Editing a nanobody against a bacterial adenylyltransferase

The target is a probable nicotinate-nucleotide adenylyltransferase from Desulfobulbaceae.

Target sequence: MYVNKKPHRIGVFGGTFDPVHEGHVRLAGYVLRKKLVQEILFLPAAQPPHKETAMAPFVHRVAMLKIALTAGSDMSVSTLESRRCGPSYTVDSLQALQREYPGTRLAFLMGADSLMELHQWFRYSEILHLADLIVVSRKGISDRKCTGAIRRLPGNFFPVSDSRSTFPIFRQTDGGATIYYLGDFSSPVSSSMVRRQLQAGNRPQGLDKNVFSYIQAHHLYGPQPCAT

Starting nanobody, numbered sequentially along the chain: EVQLVESGGGLVQPGGSLRLSCTTSTSIDRFDGMGWYRQAPGKQRELVASISDDGRTAYADSMKGRFTISRDNARNTVFLEMNNLTTEDTAVYYCNADSERMSKIYLEYWGQGTQVTVSS

Structure prediction before any mutation:
């Protein structure tokens, strides 16, 4: 006879969060309400992409995340990626998190667009050994296209039924990784839109009021020229 | 590889109008936002106008009322209609698009630029 309790599960929400906005927080809350995980760990990237548009410094992106997250909530921030040298591959971050949270099951959040390209990620098959996947729908990618891609992943993912679930679930034959497809979430807010509104001197919709105040106080994303 | 190709630049007299076009090699539905930036000699690149995937726009203050950004998803094209141009609008105009994926991937694309010269 077993106690009918699941192991503690952490959702890993990687992103640039440049800046964090209501779309990010609402997505994390949505995943928590689906009872797939007990908490969400936001994992901001330390190494910005090679782009001409500057990323806000890591310390500021972490500060903005902490401001946006509800105190005492099931949401927290990891600075793990600032502690490593070199490229910050997802496989390495998941390995480090497993060492930091022994006995915890990880579930990695990704968009359907990322799933479509998962086979191109550095050592992507190892990611499937380290974590379950929570795949969220993205505009321009149909449910059929995404669930088809899931079935083609290595490890023989097959659909399963769960009478308590209203979303597709895929499992490997040997009880390995589970992939959850959440097809009914959308948000009109993106960090790109937020940054462009700030560059125009506007207050963006979907930006936390205290995050906006922080942005202004530290002269992030605003109209050029300088804040020397 | 995503490519952005600008057209419609050129020489125009003060008070004149131009329409810039930016055509992409992929569906513009993939991007979270697209927009126009400009860079005049000796100046930093600055936002002119942007349009999000849901149609919301932003304009720099000096462009409001004179410039209009729009998108045509069927043609994979973003337009900038520029009216009442002045010599201060002389710059290279760059198309920009970006997409932020949840998995710490930020993709940003720039066109080659098109010259706009306002001169009497």
């Amino acid at each position: 006879m077993y106690v009918n309790k699941k192991p503690h599960r952490i959702g890993v929400f990687g992103g640039t969060f440049d800046p964090v906005h209501e779309g990010h927080v609402r997505l994390a809350g949505y995943v928590l309400r689906k009872k797939l995980v007990q908490e969400i760990l936001f994992l901001p990237a330390a190494q910005p992409p090679h782009k001409e548009t500057a990323m806000a410094p890591f310390v500021h992106r972490v500060a903005m995340l902490k401001i946006a997250l509800t105190a005492g909530s099931d949401m927290s921030v990891s600075t793990l990626e600032s502690r490593r040298c070199g490229p910050s591959y997802t496989v390495d971050s998941l390995q480090a998190l497993q060492r930091e949270y022994p006995g915890t099951r990880l579930a990695f959040l990704m968009g359907a667009d990322s799933l479509m390209e998962l086979h191109q990620w550095f050592r992507y098959s190892e990611i499937l050994h380290l974590a379950d996947l929570i795949v969220v729908s993205r505009k321009g990618i149909s449910d059929r296209k995404c669930t088809g891609a899931i079935r083609r992943l290595p490890g023989n993912f097959f659909p399963v039924s769960d009478s308590r679930s209203t979303f597709p679930i895929f499992r490997q034959t040997d009880g390995g990784a589970t992939i959850y497809y959440l097809g009914d979430f959308s948000s009109p807010v993106s960090s790109s839109m937020v940054r462009r509104q700030l560059q125009a001197g506007n207050r963006p919709q979907g930006l936390d009021k205290n995050v906006f105040s922080y942005i202004q106080a530290h002269h992030l994303y605003g109209p050029q020229p300088c804040a020397t | 590889e995503v490519q952005l190709v600008e057209s419609g630049g050129g020489l125009v007299q003060p008070g004149g109008s131009l329409r810039l076009s930016c055509t992409t090699s992929t569906s513009i539905d993939r991007f979270d936002g697209m927009g126009w930036y400009r860079q005049a000699p000796g100046k930093q690149r600055e936002l002119v106008a942007s349009i999000s995937d849901d149609g919301r726009t932003a304009y720099a203050d000096s462009m409001k009322g004179r410039f209009t950004i729009s998108r045509d998803n069927a043609r994979n094209t973003v337009f900038l209609e520029m009216n009442n141009l002045t010599t201060e609008d002389t710059a290279v105009y760059y198309c920009n698009a970006d997409s932020e994926r949840m998995s710490k991937i930020y993709l940003e694309y720039w066109g080659q630029g098109t010259q706009v010269t306002v001169s009497s």

All structures and outcomes below are computed predictions, plausible but unverified by measurement.

1. After G33A, predicted binding to the target improves. The glycine, in CDR1, only grazes target S192 and R196, whereas alanine rests against M193 and R196 of the same helix. Binder S50 also gains a hydrogen bond to target R196. The added methyl group probably fills a small gap against the helix, and this mutant becomes the baseline.

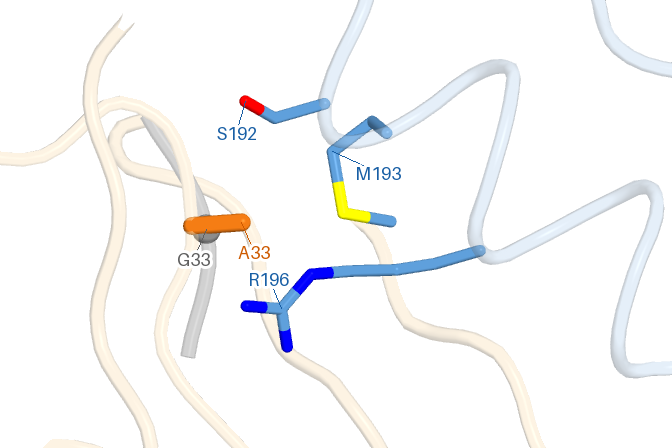
G33A is shown with the old residue in gray, the new one in orange, and target S192, M193 and R196 in blue. In every panel, a dashed line is a polar contact in that particular model; a bond that most other predictions lack is treated as absent in the text.

2. The modelled affinity of A58V+M102I is higher than that of the baseline. In CDR2, valine keeps alanine's contact with target Q197 and also reaches R196. In CDR3, isoleucine occupies the same hydrophobic pocket as methionine, lined by target F13, L27, L109, M110 and V136. Fuller packing on the helix or a less flexible side chain in the pocket could explain the gain. Both edits are carried forward.

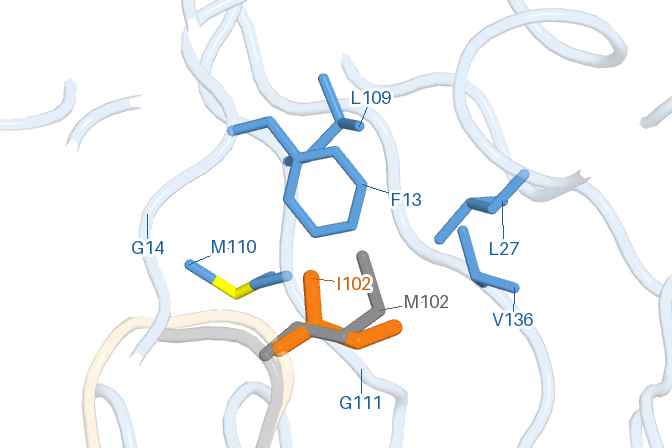
M102I is shown among target F13, L27, L109, M110 and V136.

3. If tested, R56I+D98T+I102Q+I105W should come out far behind the baseline. CDR2 position 56 loses its hydrogen bond to the backbone of target P188. In CDR3, T98 still bonds to target S192 but cannot replace aspartate's salt bridges to R195 and R196. Polar Q102 retains only target L27 from the hydrophobic pocket, and position 105 shifts from target W121 to P49. Lost charge pairing and pocket packing are likely causes, and the baseline stands.

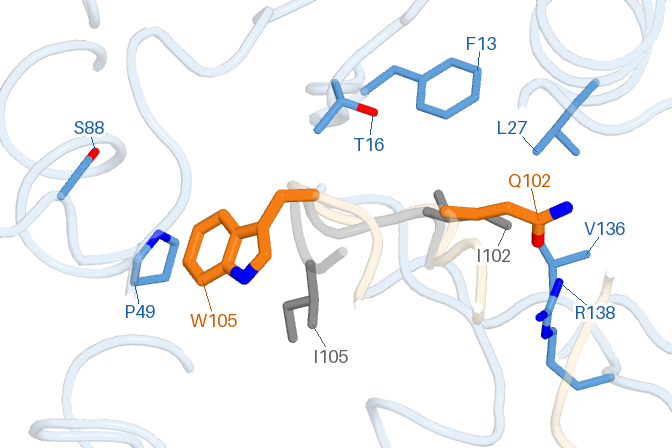
I102Q and I105W are shown with target F13, L27, P49 and V136.

4. In the model, K104A looks like a wash. This CDR3 lysine gives up a salt bridge to target E81 and contact with G14, while alanine settles against target W121. Neighboring binder S103 gains hydrogen bonds to the backbones of target G14 and L109. These may offset the loss, or the salt bridge may contribute little. Lysine is retained.

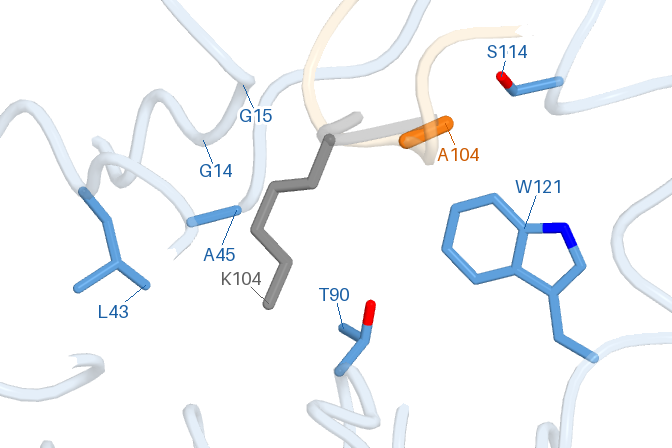
K104A is shown with target G14, A45 and W121.

5. D53I+R56G+D98G+R101K yields a binder predicted to be far looser than the baseline. In CDR2, I53 touches target K139 without pairing with its charge, and G56 loses the bond to target P188. In CDR3, G98 forfeits the hydrogen bond to target S192 and the salt bridges to R195 and R196, while K101 pairs with target E117 but no longer D113. As in mutant 3, stripping polar partners from a basic surface seems costly, though no single edit is isolated. None is kept.

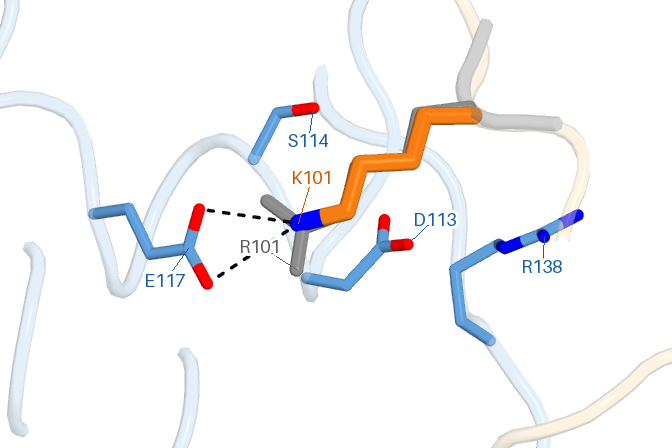
R101K is shown with target D113, S114, E117 and R138.

6. S99Q+S103G appears to improve modelled binding. Both edits lie in CDR3. Where S99 merely brushes target R138, the longer glutamine hydrogen-bonds to target D113. Position 103 surrenders serine's bond to target S114 and its packing against F108, M110 and W121, forming instead a backbone-to-backbone hydrogen bond with target G14. Glutamine's reach may help, as may the close approach that glycine allows. Both edits enter the baseline.

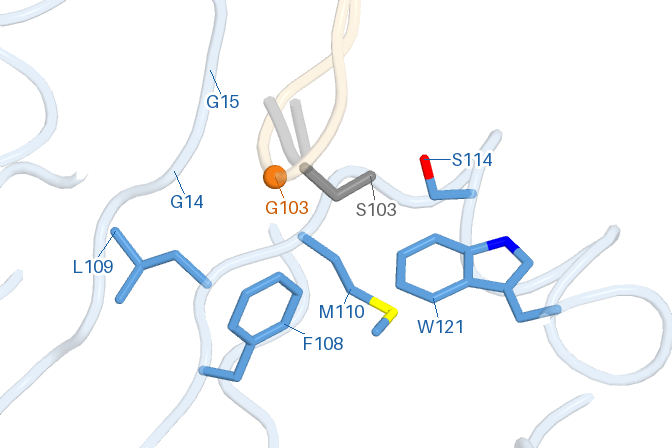
S103G is shown with target G14, F108, M110, S114 and W121.

7. After G103L+Y106F, predicted binding deteriorates sharply. Leucine lies against target F108, M110, S114 and W121, but the backbone bond to G14 disappears. Further along CDR3, the ring at 106, now lacking its hydroxyl, leaves target T16 and R195 for T53. The new hydrophobic contacts seem a poor exchange for the loop's previous fit, although either edit could be responsible. The baseline is unchanged.

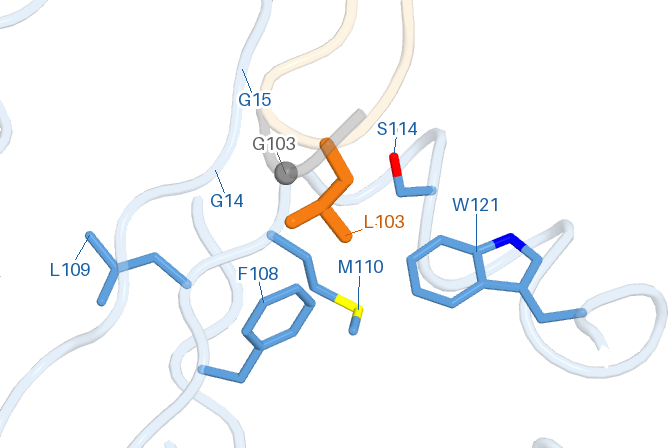
G103L is shown with target G14, F108, M110, S114 and W121.

8. The computed affinity of G103Y is far lower than that of the baseline. Tyrosine contacts target G14, T90, F108 and W121, yet it too loses the backbone bond to G14. Elsewhere, binder D32 loses its salt bridge to target R138. This single edit suggests that bulk at 103 disturbs the seating of the loop, which would also fit the leucine result. Glycine stays.

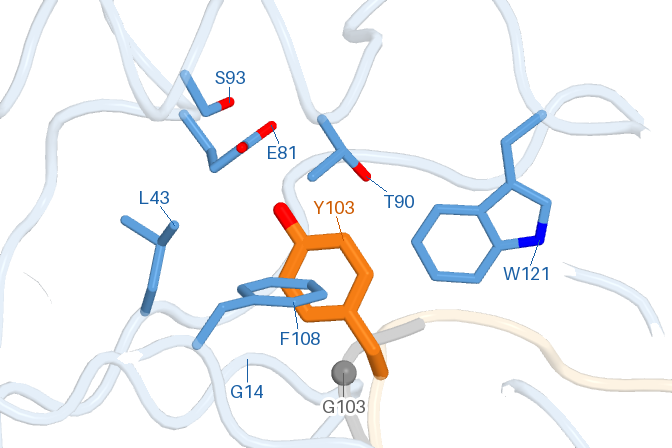
G103Y is shown with target G14, T90, F108 and W121.

9. I102V+E108V is expected to come out level with the baseline. The shorter V102 loses target V136 but keeps F13, L27, L109 and M110, and makes a main-chain hydrogen bond with G111. Late in CDR3, position 108 exchanges a glancing contact with target T53 for packing against H50. The pocket seems to tolerate a somewhat smaller hydrophobic residue, but neither edit is adopted.

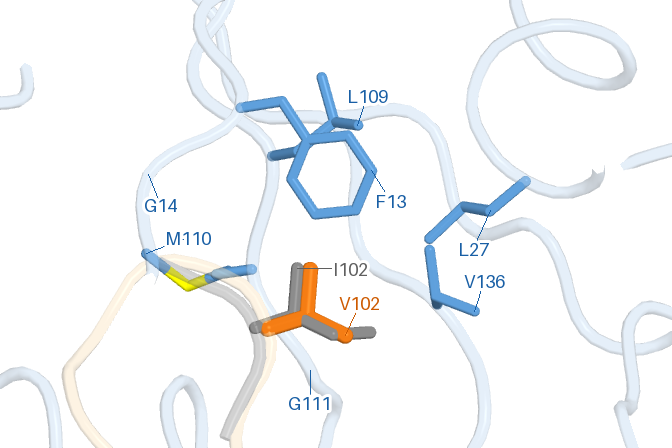
I102V is shown among target F13, L27, L109, M110, G111 and V136.

10. E100F looks like a large step backward in the prediction. The CDR3 glutamate hydrogen-bonds to the side chain and backbone of target S192, lies against S191 and pairs with R195, while its own backbone bonds to target R138. With phenylalanine, the model cannot settle on a reliable placement, so there are no new contacts to interpret. Presumably a nonpolar ring cannot satisfy this polar site. The edit is dropped.

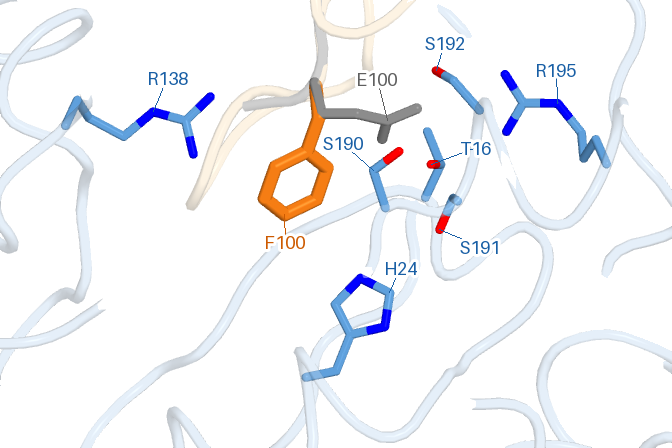
E100F is shown with target R138, S191, S192 and R195.

11. R56M+R101N gives a binder expected to be looser than the baseline. Methionine cannot reproduce arginine's hydrogen bond to the backbone of target P188, and only skims M193 and Q197. Binder position 101 makes marginal contact both before and after, while binder D53 loses its salt bridge to target K139. The contacts thus point more toward CDR2 than toward 101, without proving it. Both arginines remain.

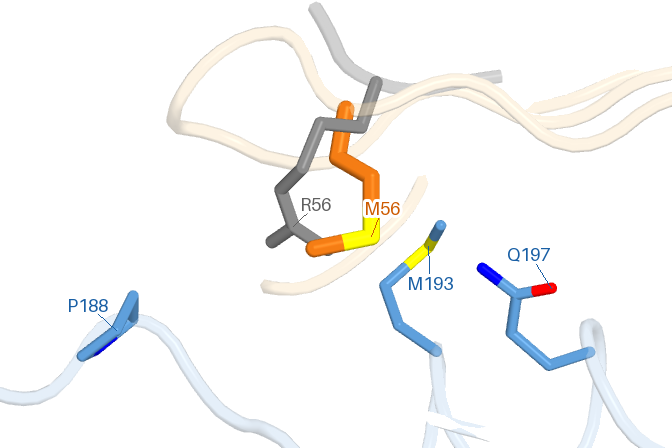
R56M is shown with target P188, M193 and Q197.

12. E100D appears to have essentially no effect on predicted binding. The shorter acid loses the salt bridge to target R195, but keeps the bonds to R138 and S192 and adds one to the backbone of S191. Target S191 and S192 begin a helix, where exposed backbone NH groups typically welcome a carboxylate. Set beside E100F, this suggests that capping the helix matters more than reaching R195. The baseline keeps glutamate.

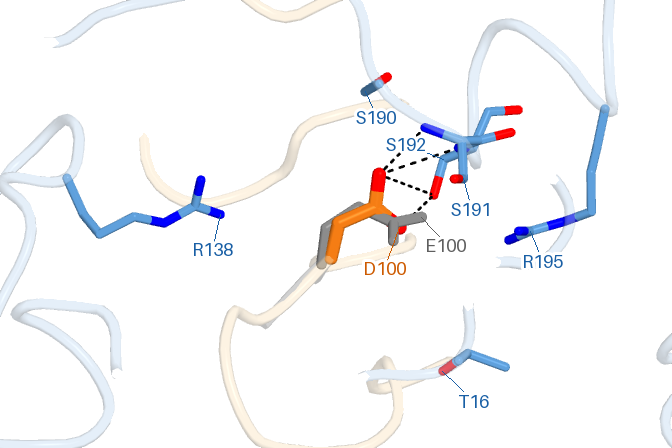
E100D is shown with target R138, S191, S192 and R195.

13. S50A+S52T+E100L+I102V is predicted to fall far behind the baseline. In CDR2, S50A removes a hydroxyl that bonds to target R196, and S52T enlarges a residue lying against target M193. In CDR3, E100L removes the carboxylate and I102V shortens the pocket residue. None of the new residues can be placed with confidence. Since valine is tolerated in mutant 9 and a nonpolar residue at 100 fares badly in mutant 10, E100L is the leading suspect. All four edits are discarded.

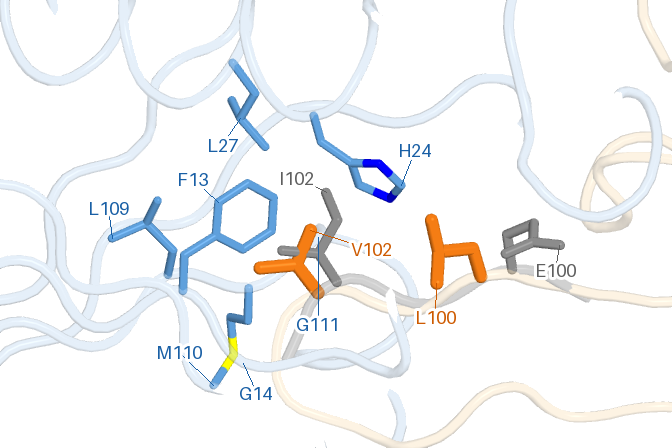
I102V and E100L are shown with target F13, H24, L27, L109 and M110.

14. In the model, R30L+D54V+E100D+Y106D looks like an improvement. Two charged residues that scarcely meet the target become hydrophobic ones that do. CDR1 L30 rests on target I141 and bonds through its backbone to R138, while CDR2 V54 rests on target P188. Binder D100 caps the helix as in mutant 12, and D106 gives up tyrosine's contact with target R195 but adds a backbone hydrogen bond to T16. Because E100D alone is neutral, the gain probably involves the other edits, whose shares are unknown. All four are carried forward.

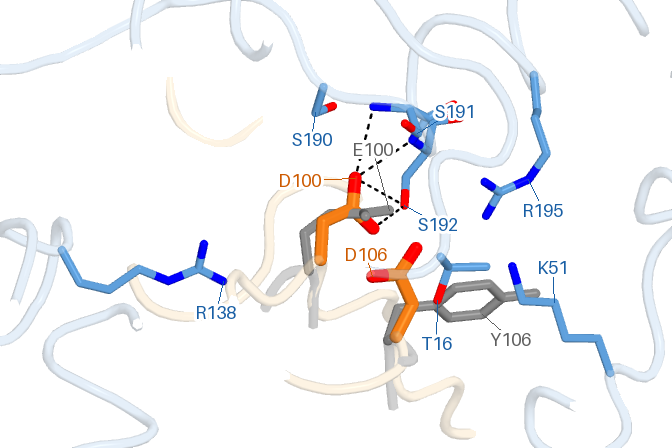
E100D and Y106D are shown with target T16, R138, S191, S192 and R195.

15. After V58H+D100Y, computed binding deteriorates greatly. In CDR2, histidine leaves target R196, keeps Q197, and gains contact with A200 and a hydrogen bond to N202. Y100 preserves the backbone bond to target R138 but lies against H24, abandoning the bonds to S191 and S192. Binder L30 and D32 also lose their polar links to target R138. Loss of the helix cap would fit the other results at 100, though histidine may contribute. Neither edit is kept.

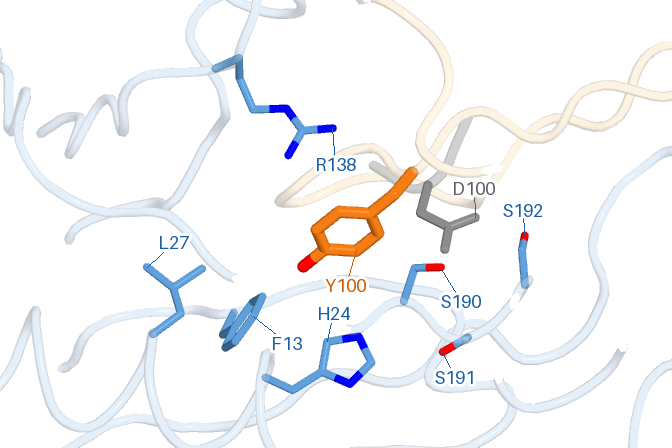
D100Y is shown with target H24, R138, S191 and S192.

The best design overall is mutant 14, which is predicted to bind far better than the starting nanobody and has a confidently modelled interface. It carries R30L+G33A+D54V+A58V+S99Q+E100D+M102I+S103G+Y106D.

Final sequence: EVQLVESGGGLVQPGGSLRLSCTTSTSIDLFDAMGWYRQAPGKQRELVASISDVGRTVYADSMKGRFTISRDNARNTVFLEMNNLTTEDTAVYYCNADQDRIGKIDLEYWGQGTQVTVSS

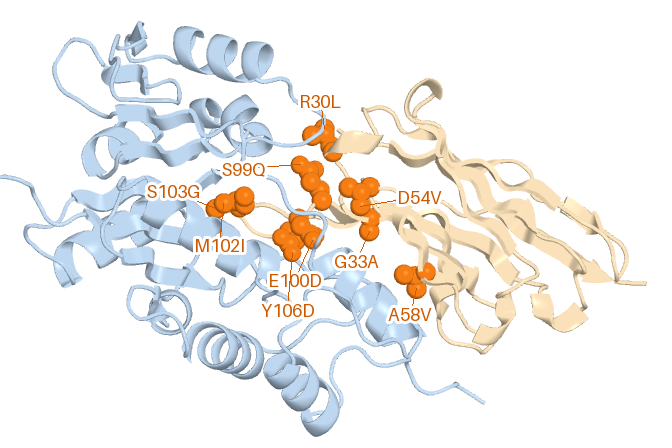
The final complex is shown with the target in pale blue, the binder in pale orange, and side chains that differ from the start as orange spheres.

The predictions favor a binder whose CDR3 combines acids, a hydrophobic anchor and a close backbone fit. Binder position 100 is best served by aspartate or glutamate at the start of the target helix, with D98 nearby to pair with target R195 and R196. Position 102 suits an aliphatic residue such as isoleucine in the pocket around target F13 and L27, and glycine at 103 allows a backbone bond to target G14.

Around this core, the model favors alanine at binder position 33 against the helix. The improved designs also have hydrophobic L30, V54 and V58, polar Q99 and D106, and the original R56, although the evidence for each comes from combined edits. The predictions argue against aromatic or nonpolar residues at 100 and bulky ones at 103, and, less directly, against a polar residue at 102 or the removal of binder D98 or R56.